The target is a peptidase C45 hydrolase domain-containing protein from Candidatus Thorarchaeota: MSDGCTAGAKIIGNRYYLLKNRDLIWGGFRDSIVFEKEVFFVTGVDVSDGESCGASFGFNKFGLAGCNTTVLVTQDKAYDILLERILRETKTIDDAFQLVQNELERGNRYQWCNFVLASPLGVGAIEIGDGVAVIEKDPSIITRTNHHLILPTAEILRNASLAEREAGGPLVTSQSRRQEAAKLLAEATSFMDMTQLLSTHREGRGFNSICRHRAPNPRLEPYLGETVYSYITEVSGIDSGSLEFRIKVTAGNPCTSTYDEFLVDFNSPESKYNLLTHFP

The starting design is a 71-residue minibinder: MNEKLEKIKASFFDEYLKDFTDEELEDLAKLVDLLDEDEDKGYEYFDELKKKYKDKPHMKYAIRVVKAYMN

Predicted complex (target, then binder):
Amino acid sequence: MSDGCTAGAKIIGNRYYLLKNRDLIWGGFRDSIVFEKEVFFVTGVDVSDGESCGASFGFNKFGLAGCNTTVLVTQDKAYDILLERILRETKTIDDAFQLVQNELERGNRYQWCNFVLASPLGVGAIEIGDGVAVIEKDPSIITRTNHHLILPTAEILRNASLAEREAGGPLVTSQSRRQEAAKLLAEATSFMDMTQLLSTHREGRGFNSICRHRAPNPRLEPYLGETVYSYITEVSGIDSGSLEFRIKVTAGNPCTSTYDEFLVDFNSPESKYNLLTHFP
Amino acid sequence: MNEKLEKIKASFFDEYLKDFTDEELEDLAKLVDLLDEDEDKGYEYFDELKKKYKDKPHMKYAIRVVKAYMN
């Protein structure tokens, strides 16, 4: 299955960034947004059936931001539902992890995923697979794509389908994209650098690229997914607590698309109207 | 044997390759054929199958993957 994601978070001075390329296997997909008094997010999609649910990328007014990446599509609940709850109900990365652990202890199960999170105090990744959650925390930098770094799930992923076993495909490309994203994010210092990262190709524009393009002949090459949306959030003022939220977004491949930029002001009806009217 | 369907099935996760019934496989093959020959009728049939199989996760998954492969 060729749904994919490249995600990262970085703290630079008094700002943090959260970024995601969203790769999906079908065309004609259009995001919708939720903009409420305390939370802003792009709606998720259950990758098993294509129905809208939960959150894919967003933040709350307290400065907790998050996005998700798929690891394995199971018949369990969409992890997007859990990210929405994190954004609505928690203010810190530690509280987000506790919420996840509580849900698993109650017997709830989710498709396998990573959550990449950013806050004024640090960044992190929560990995979820087979009823287990773990967390990596870092003072400044985190990357994830479509595999686990801590949970020992690589052999399961390598054997998830016939196409995976024969092509060496989604796990290898996920590892390659994460390594490239980590390298580029380590050197990134600005919104511009984040857009360059998300626009990056590797040996052409195919399945191994952060900015993924559909194969020229999909009937002969079963690489279906392509980057359909790209998001970058900048949150400034993290040292003072006077937070300002900005988001860049483009529908389509970021290498050939113009990012639209929005101020997300939780106290401004004009900001809400502008986003609901013009978000792509 | 529907050649396009067999190629698409290689992309199914093994956890979804459980016991498809003959009826389910026939419905998927018909969906492939309609999407290939008459896109509008293919989309109508896709919507029909979504209703028919709304409570069967393996079929909800399968019809979505078929639609994605056939554009």

The site is made mostly of loops. The target offers nonpolar side chains at Met1, Ile25 and Trp26, an acidic one at Asp49, and a stretch from Leu72 to Gln75 that runs from a strand into a loop. At the start, binder Phe13 rests against target Met1, Leu72, Val73 and Ala160, while binder helix 2 reaches Gln75. Binder helix 5 lies across target Met1, Ile25, Trp26 and Asp49.

Every structure and every effect on binding described here is a computed prediction, not a measurement. Each design is compared with the template, meaning the best design so far, which is initially the starting sequence.

The first design carries K7L and A68Q, and the calculation disfavors it. In the template, binder Lys7 only grazes target Arg219, and binder Ala68 sits against target Ile25. Glutamine brings a polar amide to that nonpolar neighbor, which may be a poor match, but the complex cannot be placed reliably enough to tell.

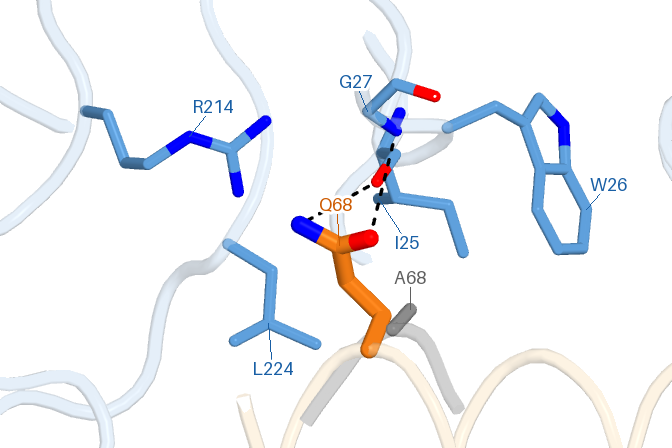
A68Q near target Ile25, Trp26 and Leu224, with the old side chain in gray, the new one in orange and target residues in blue. Each close-up shows one of several predicted models, with close polar atoms joined by dashes; the description keeps to bonds found in a majority of the models.

E15D with Y16L is disfavored by the calculation. Binder Glu15 makes a hydrogen bond involving backbone with target Gln75, while binder Tyr16 covers target Val73 to Gln75 and bonds to the Thr74 backbone. Both replacements are shorter and leucine has no hydroxyl, so this anchorage could weaken. The new binding geometry is uncertain.

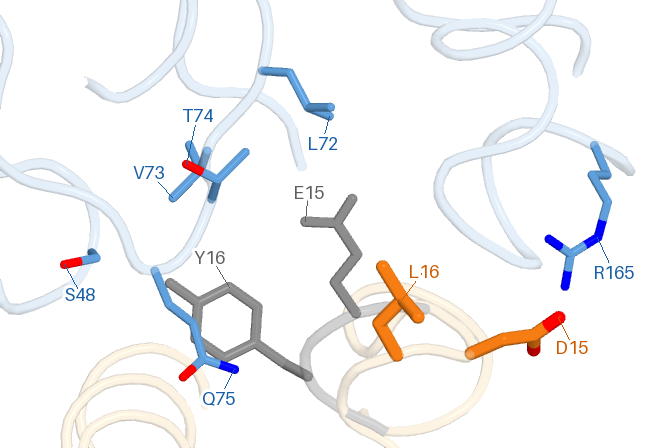
Y16L and E15D laid onto the earlier pose, near target Leu72 to Gln75.

The calculation disfavors K7R combined with V65L. Arginine keeps a positive charge near target Arg219, and leucine adds bulk where binder Val65 meets target Met1. Crowding is conceivable, but no dependable pose emerges to show it.

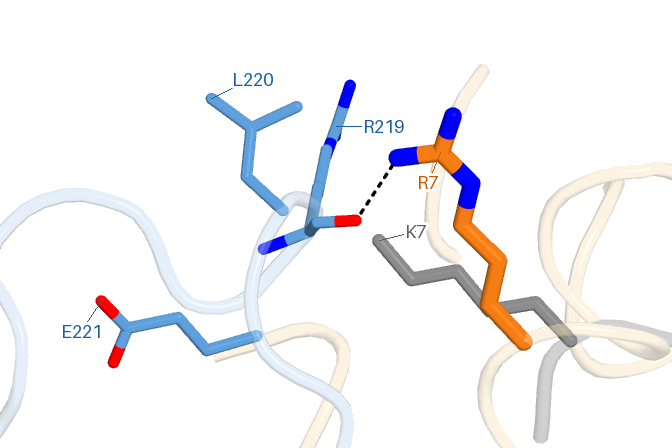
K7R near target Arg219, Leu220 and Glu221.

Pairing S11M with R64K gives a design that the calculation disfavors. Binder Ser11 has only glancing contact with the target, whereas binder Arg64 leans on target Trp26 and Asp49. Lysine keeps the charge but lacks the flat guanidinium group that suits an aromatic neighbor. With the binder's placement unresolved, either mutation could be responsible.

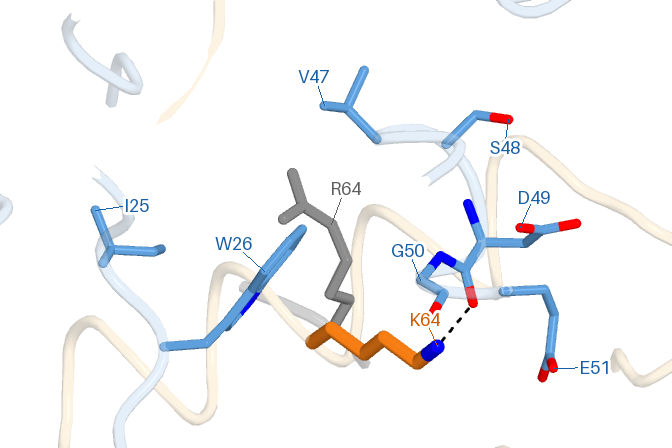
R64K near target Trp26, Ser48 and Asp49.

R64K returns alongside D14M, and this pair is disfavored too. Binder Asp14 forms a salt bridge with target Arg165 and a backbone hydrogen bond with target Ala160. Methionine cannot make the salt bridge, which offers a possible cause besides the lysine, although the model settles on no clear arrangement.

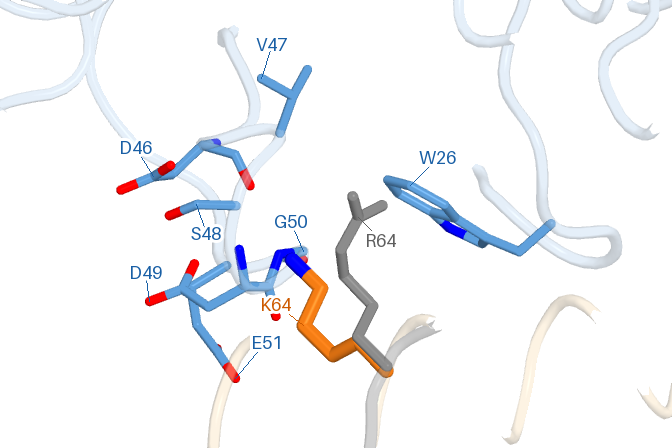
R64K laid onto the earlier pose, near target Trp26, Asp49 and Glu51.

For F12L with R64E, the calculation comes out against the change. Binder Phe12 just brushes target Ala160 and Ser161, so it has little direct contact to lose. Glutamate at binder position 64 would put a negative charge beside target Asp49. Repulsion is a reasonable inference, though there is no trustworthy pose to check it against.

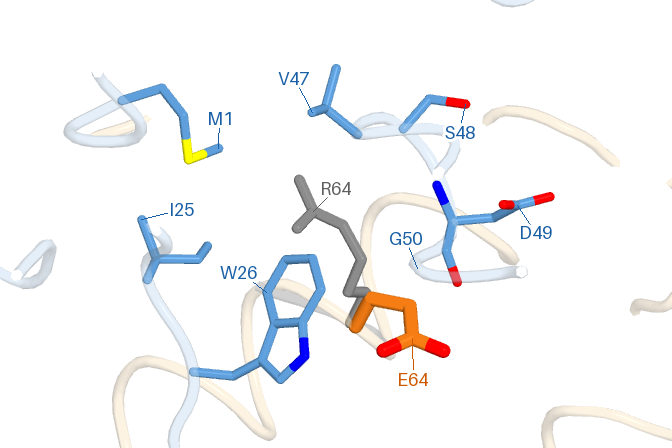
R64E laid onto the earlier pose, near target Trp26, Ser48 and Asp49.

S11Y and A68V together are disfavored by the calculation. Both enlarge small binder residues, one near target Met1 and Ala163, the other against target Ile25. Valine also branches close to the backbone and supports a helix less well than alanine. These remain possibilities, since the docking is uncertain.

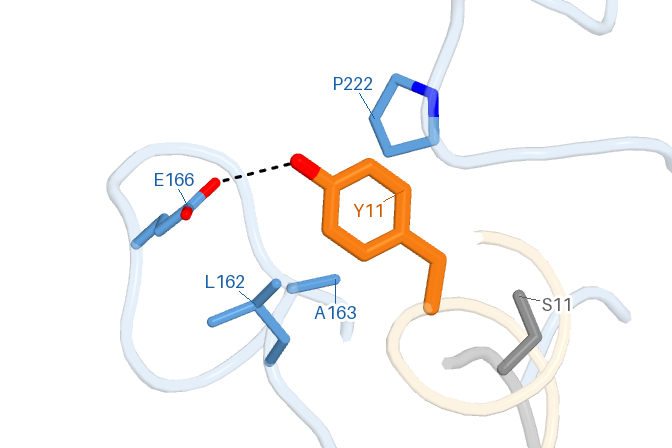
S11Y near target Leu162, Ala163 and Glu166.

A design with Y16N and A68V is likewise disfavored. Small, polar asparagine is unlikely to cover target Val73 and Thr74 as binder Tyr16 does. The valine may contribute as well, and the model gives no firm placement that would separate the two.

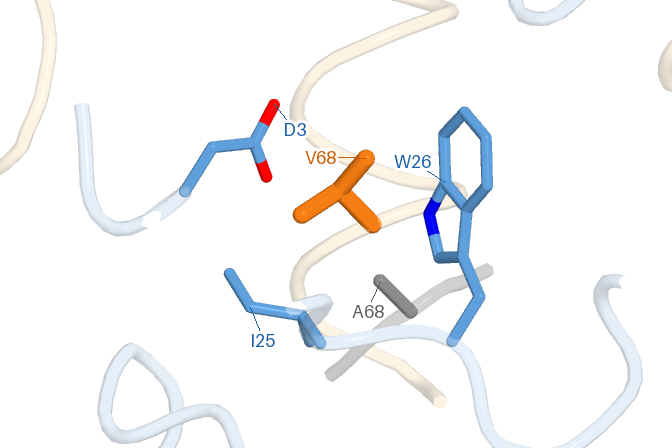
A68V near target Asp3, Ile25 and Trp26.

The calculation disfavors Y61S with V65D. Binder Tyr61 and Val65 both lie against target Met1, and the tyrosine also touches target Ser48. Replacing a ring with serine and a nonpolar group with a charge probably strips away this packing, but the resulting complex is poorly defined.

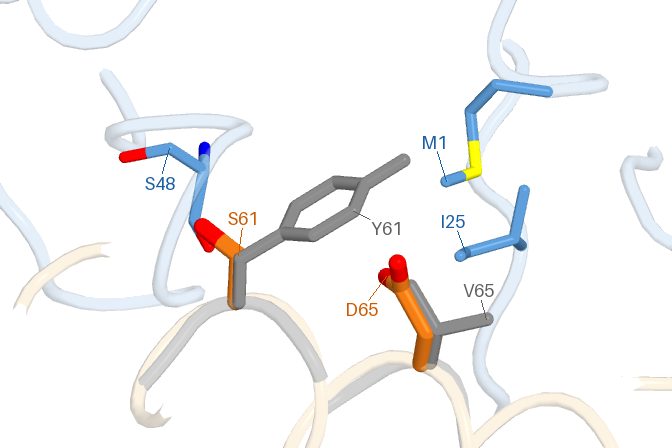
Y61S and V65D laid onto the earlier pose, near target Met1, Ile25 and Ser48.

R64Q with A68L is neither favored nor disfavored by the calculation. Binder Gln64 gives up the arginine's contact with target Asp49, but keeps Trp26, touches Ile25 and hydrogen-bonds to the Ile25 backbone. Binder Leu68 reaches beyond target Ile25 to Arg214 and Leu224, while binder Tyr69 loses its hold on Leu224. Binder Asp19 also gains a hydrogen bond to target Gln75, and binder Lys60 a salt bridge to target Glu51.

The gains and losses appear to balance, and the template stays. In this combination, position 64 can do without a positive charge and position 68 has room for more than alanine.

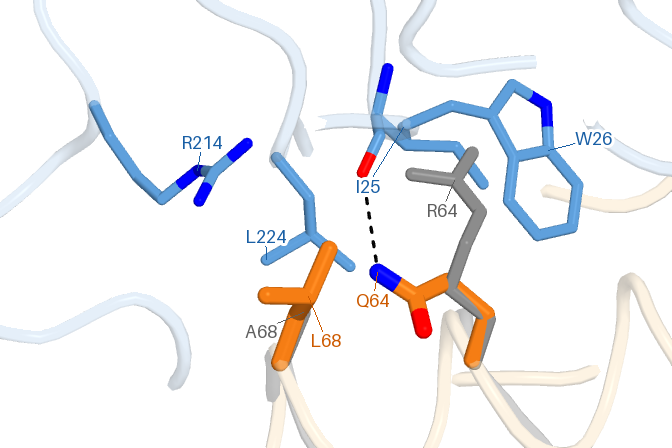
R64Q and A68L near target Ile25, Trp26, Arg214 and Leu224, with the old binder laid onto the new pose.

F13Y with M59T is strongly favored by the calculation. Binder Tyr13 keeps the phenylalanine's contacts with target Met1 and Leu72, but exchanges Val73 and Ala160 for Leu157, Pro170 and Leu171. It also hydrogen-bonds to the backbone of target Asn146. Tyrosine seems well suited here, with a ring for the nonpolar surroundings and a hydroxyl for an available backbone group.

Binder Thr59 lightly touches target Gln75, where methionine had no lasting contact. Elsewhere, binder Glu15 gains packing on target Trp112, and binder His58 engages target Thr74 and Gln75. The tyrosine is the more visible change, but the credit belongs to the pair. Both mutations enter the template.

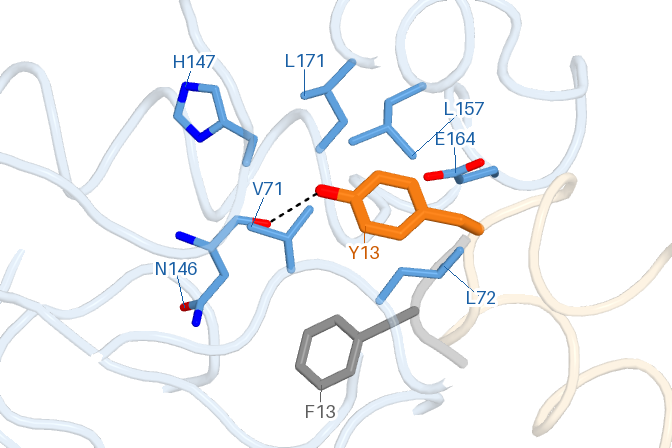
F13Y near target Leu72, Asn146, Leu157 and Leu171, with the old binder laid onto the new pose.

The calculation favors L25F with H58A. Binder position 25 makes no persistent target contact with either side chain, so any effect there is presumably indirect. Binder Ala58 keeps the histidine's contacts with target Thr74 and Gln75, adds Val73, and forms a backbone-to-backbone hydrogen bond with Thr74. Binder Lys60 also picks up target Ser48. A smaller side chain may let helix 5 approach the loop more closely. Both mutations are carried forward.

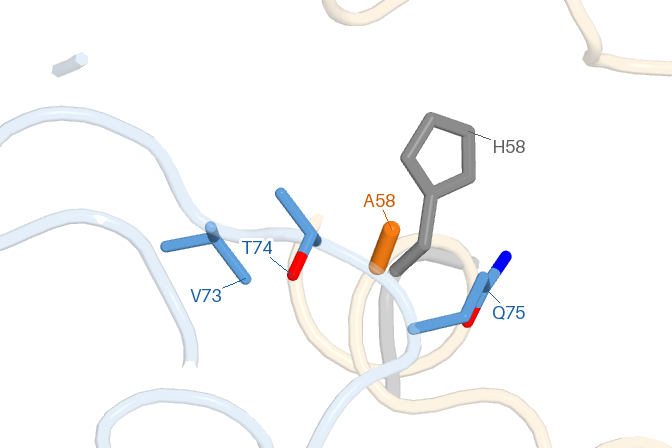
H58A against target Val73, Thr74 and Gln75.

P57Y, on its own, is disfavored by the calculation. Binder Pro57 rests on target Gln75. Tyrosine keeps that contact, adds target Ser48 and Asp76, and makes a hydrogen bond involving backbone with Gln75, so the contacts do not explain the loss. Proline may help shape the beginning of helix 5, and it stays in the template.

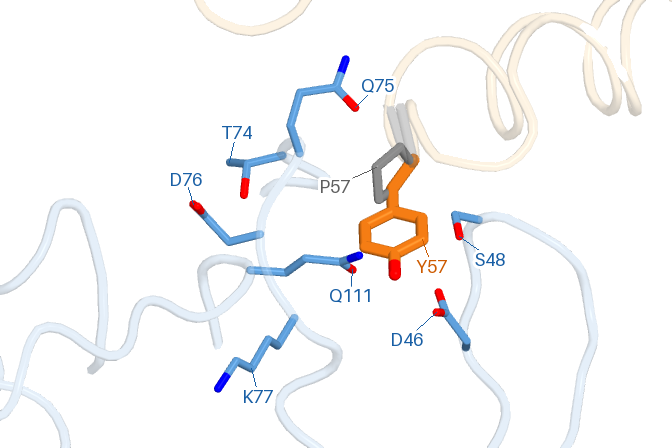
P57Y near target Ser48, Gln75 and Asp76.

The single mutation Y16M is favored, and it joins the template. By now the packing of binder Tyr16 has narrowed to target Val73, and methionine has the same partner, so the contacts reveal no clear cause. A flexible, unbranched chain may fit that nonpolar surface better. Leucine and asparagine were tried only in pairs and on the starting template, so they are not direct comparisons.

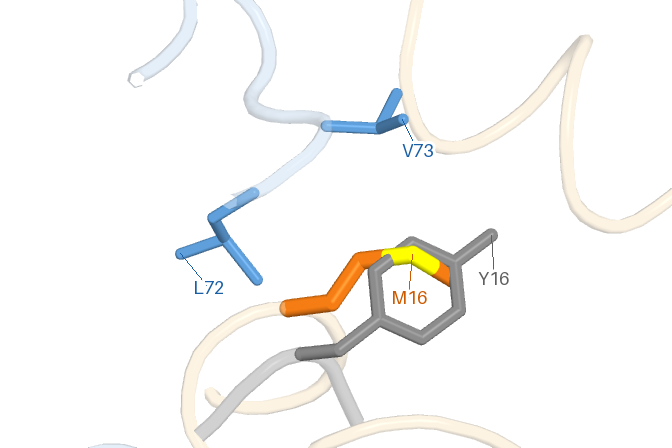
Y16M beside target Leu72 and Val73.

S11N with P57I is strongly disfavored by the calculation. In the current template, binder Ser11 shares a backbone hydrogen bond with target Met1, and binder Pro57 still touches target Gln75. Neither contact can be followed in the variant, whose pose is unreliable. The outcome is consistent with a preference for proline, but the asparagine may also matter.

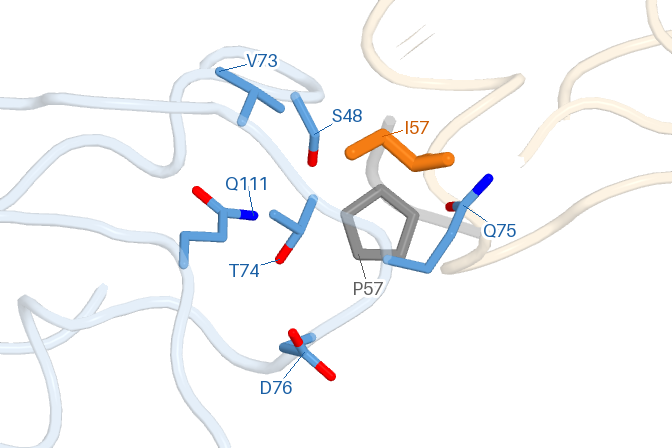
P57I laid onto the earlier pose, near target Ser48, Gln75 and Asp76.

Y13H leaves the calculation essentially indifferent, and the template keeps tyrosine. Binder Tyr13 at this stage hydrogen-bonds to the backbone of target Leu171. Histidine retains packing on target Leu72, Pro170 and Leu171, loses Leu157, and bonds to Glu164 instead. Binder Asp14 trades its contact with target Ala160 for a hydrogen bond to Ser161, while coming near the like charge of Glu164. Another ring able to hydrogen-bond seems to serve about as well.

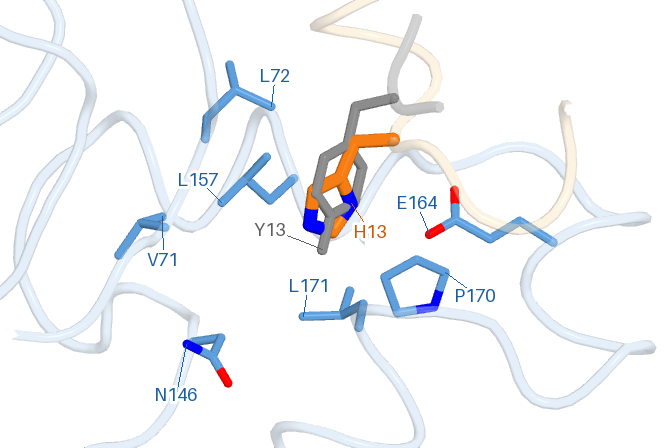
Y13H near target Leu72, Glu164, Pro170 and Leu171.

The calculation strongly disfavors Y13E with T59Y. Glutamate would replace the binder's ring with a charge among target Leu72, Leu157, Pro170 and Leu171. Binder Thr59 now hydrogen-bonds to target Gln75, and a much larger tyrosine may be unable to do so from the same place. Either could be costly, and the model yields no credible pose to distinguish them.

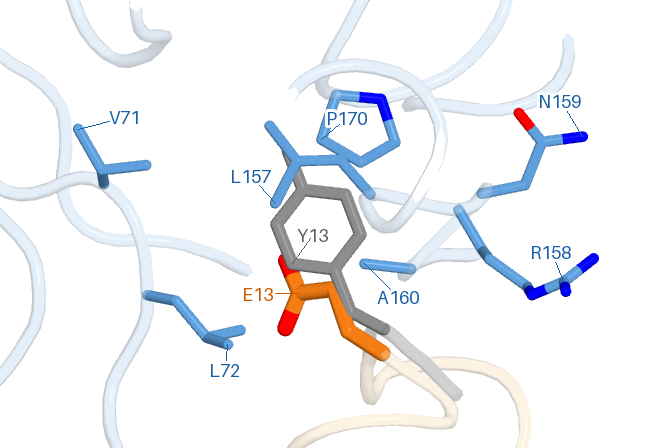
Y13E near target Leu72, Leu157 and Pro170.

The best design overall carries F13Y, Y16M, L25F, H58A and M59T: MNEKLEKIKASFYDEMLKDFTDEEFEDLAKLVDLLDEDEDKGYEYFDELKKKYKDKPATKYAIRVVKAYMN

It is strongly favored over the starting design, and its interface is predicted with confidence.

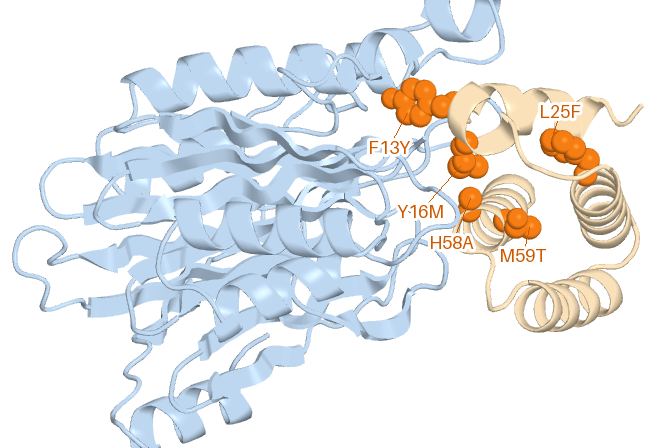
The final complex, with the target in pale blue, the binder in pale orange and the side chains that differ from the start as orange spheres.

For this target, the predictions favor a ring that can hydrogen-bond at binder position 13, tyrosine or about equally histidine, set against target Leu72, Pro170 and Leu171. Beside it, binder Glu15 packs against target Leu72, Trp112 and Ile156, and methionine is preferred to tyrosine at position 16, over target Val73.

At the target loop from Val73 to Gln75, the predictions favor compact binder residues: Pro57, Ala58 for close backbone pairing, and Thr59 for a hydrogen bond to Gln75. The last two were each introduced with another mutation, so their separate worth is unknown. Further along helix 5, the favored design keeps Lys60 paired with target Asp49, Tyr61 against target Met1 and Ser48, and Arg64 on target Trp26.

The predictions argue against tyrosine at binder position 57, despite its added contacts. More tentatively, because the evidence comes from paired mutations, they discourage acidic residues at positions 13, 64 and 65, larger side chains at 11 and 59, and loss of the ring at 61.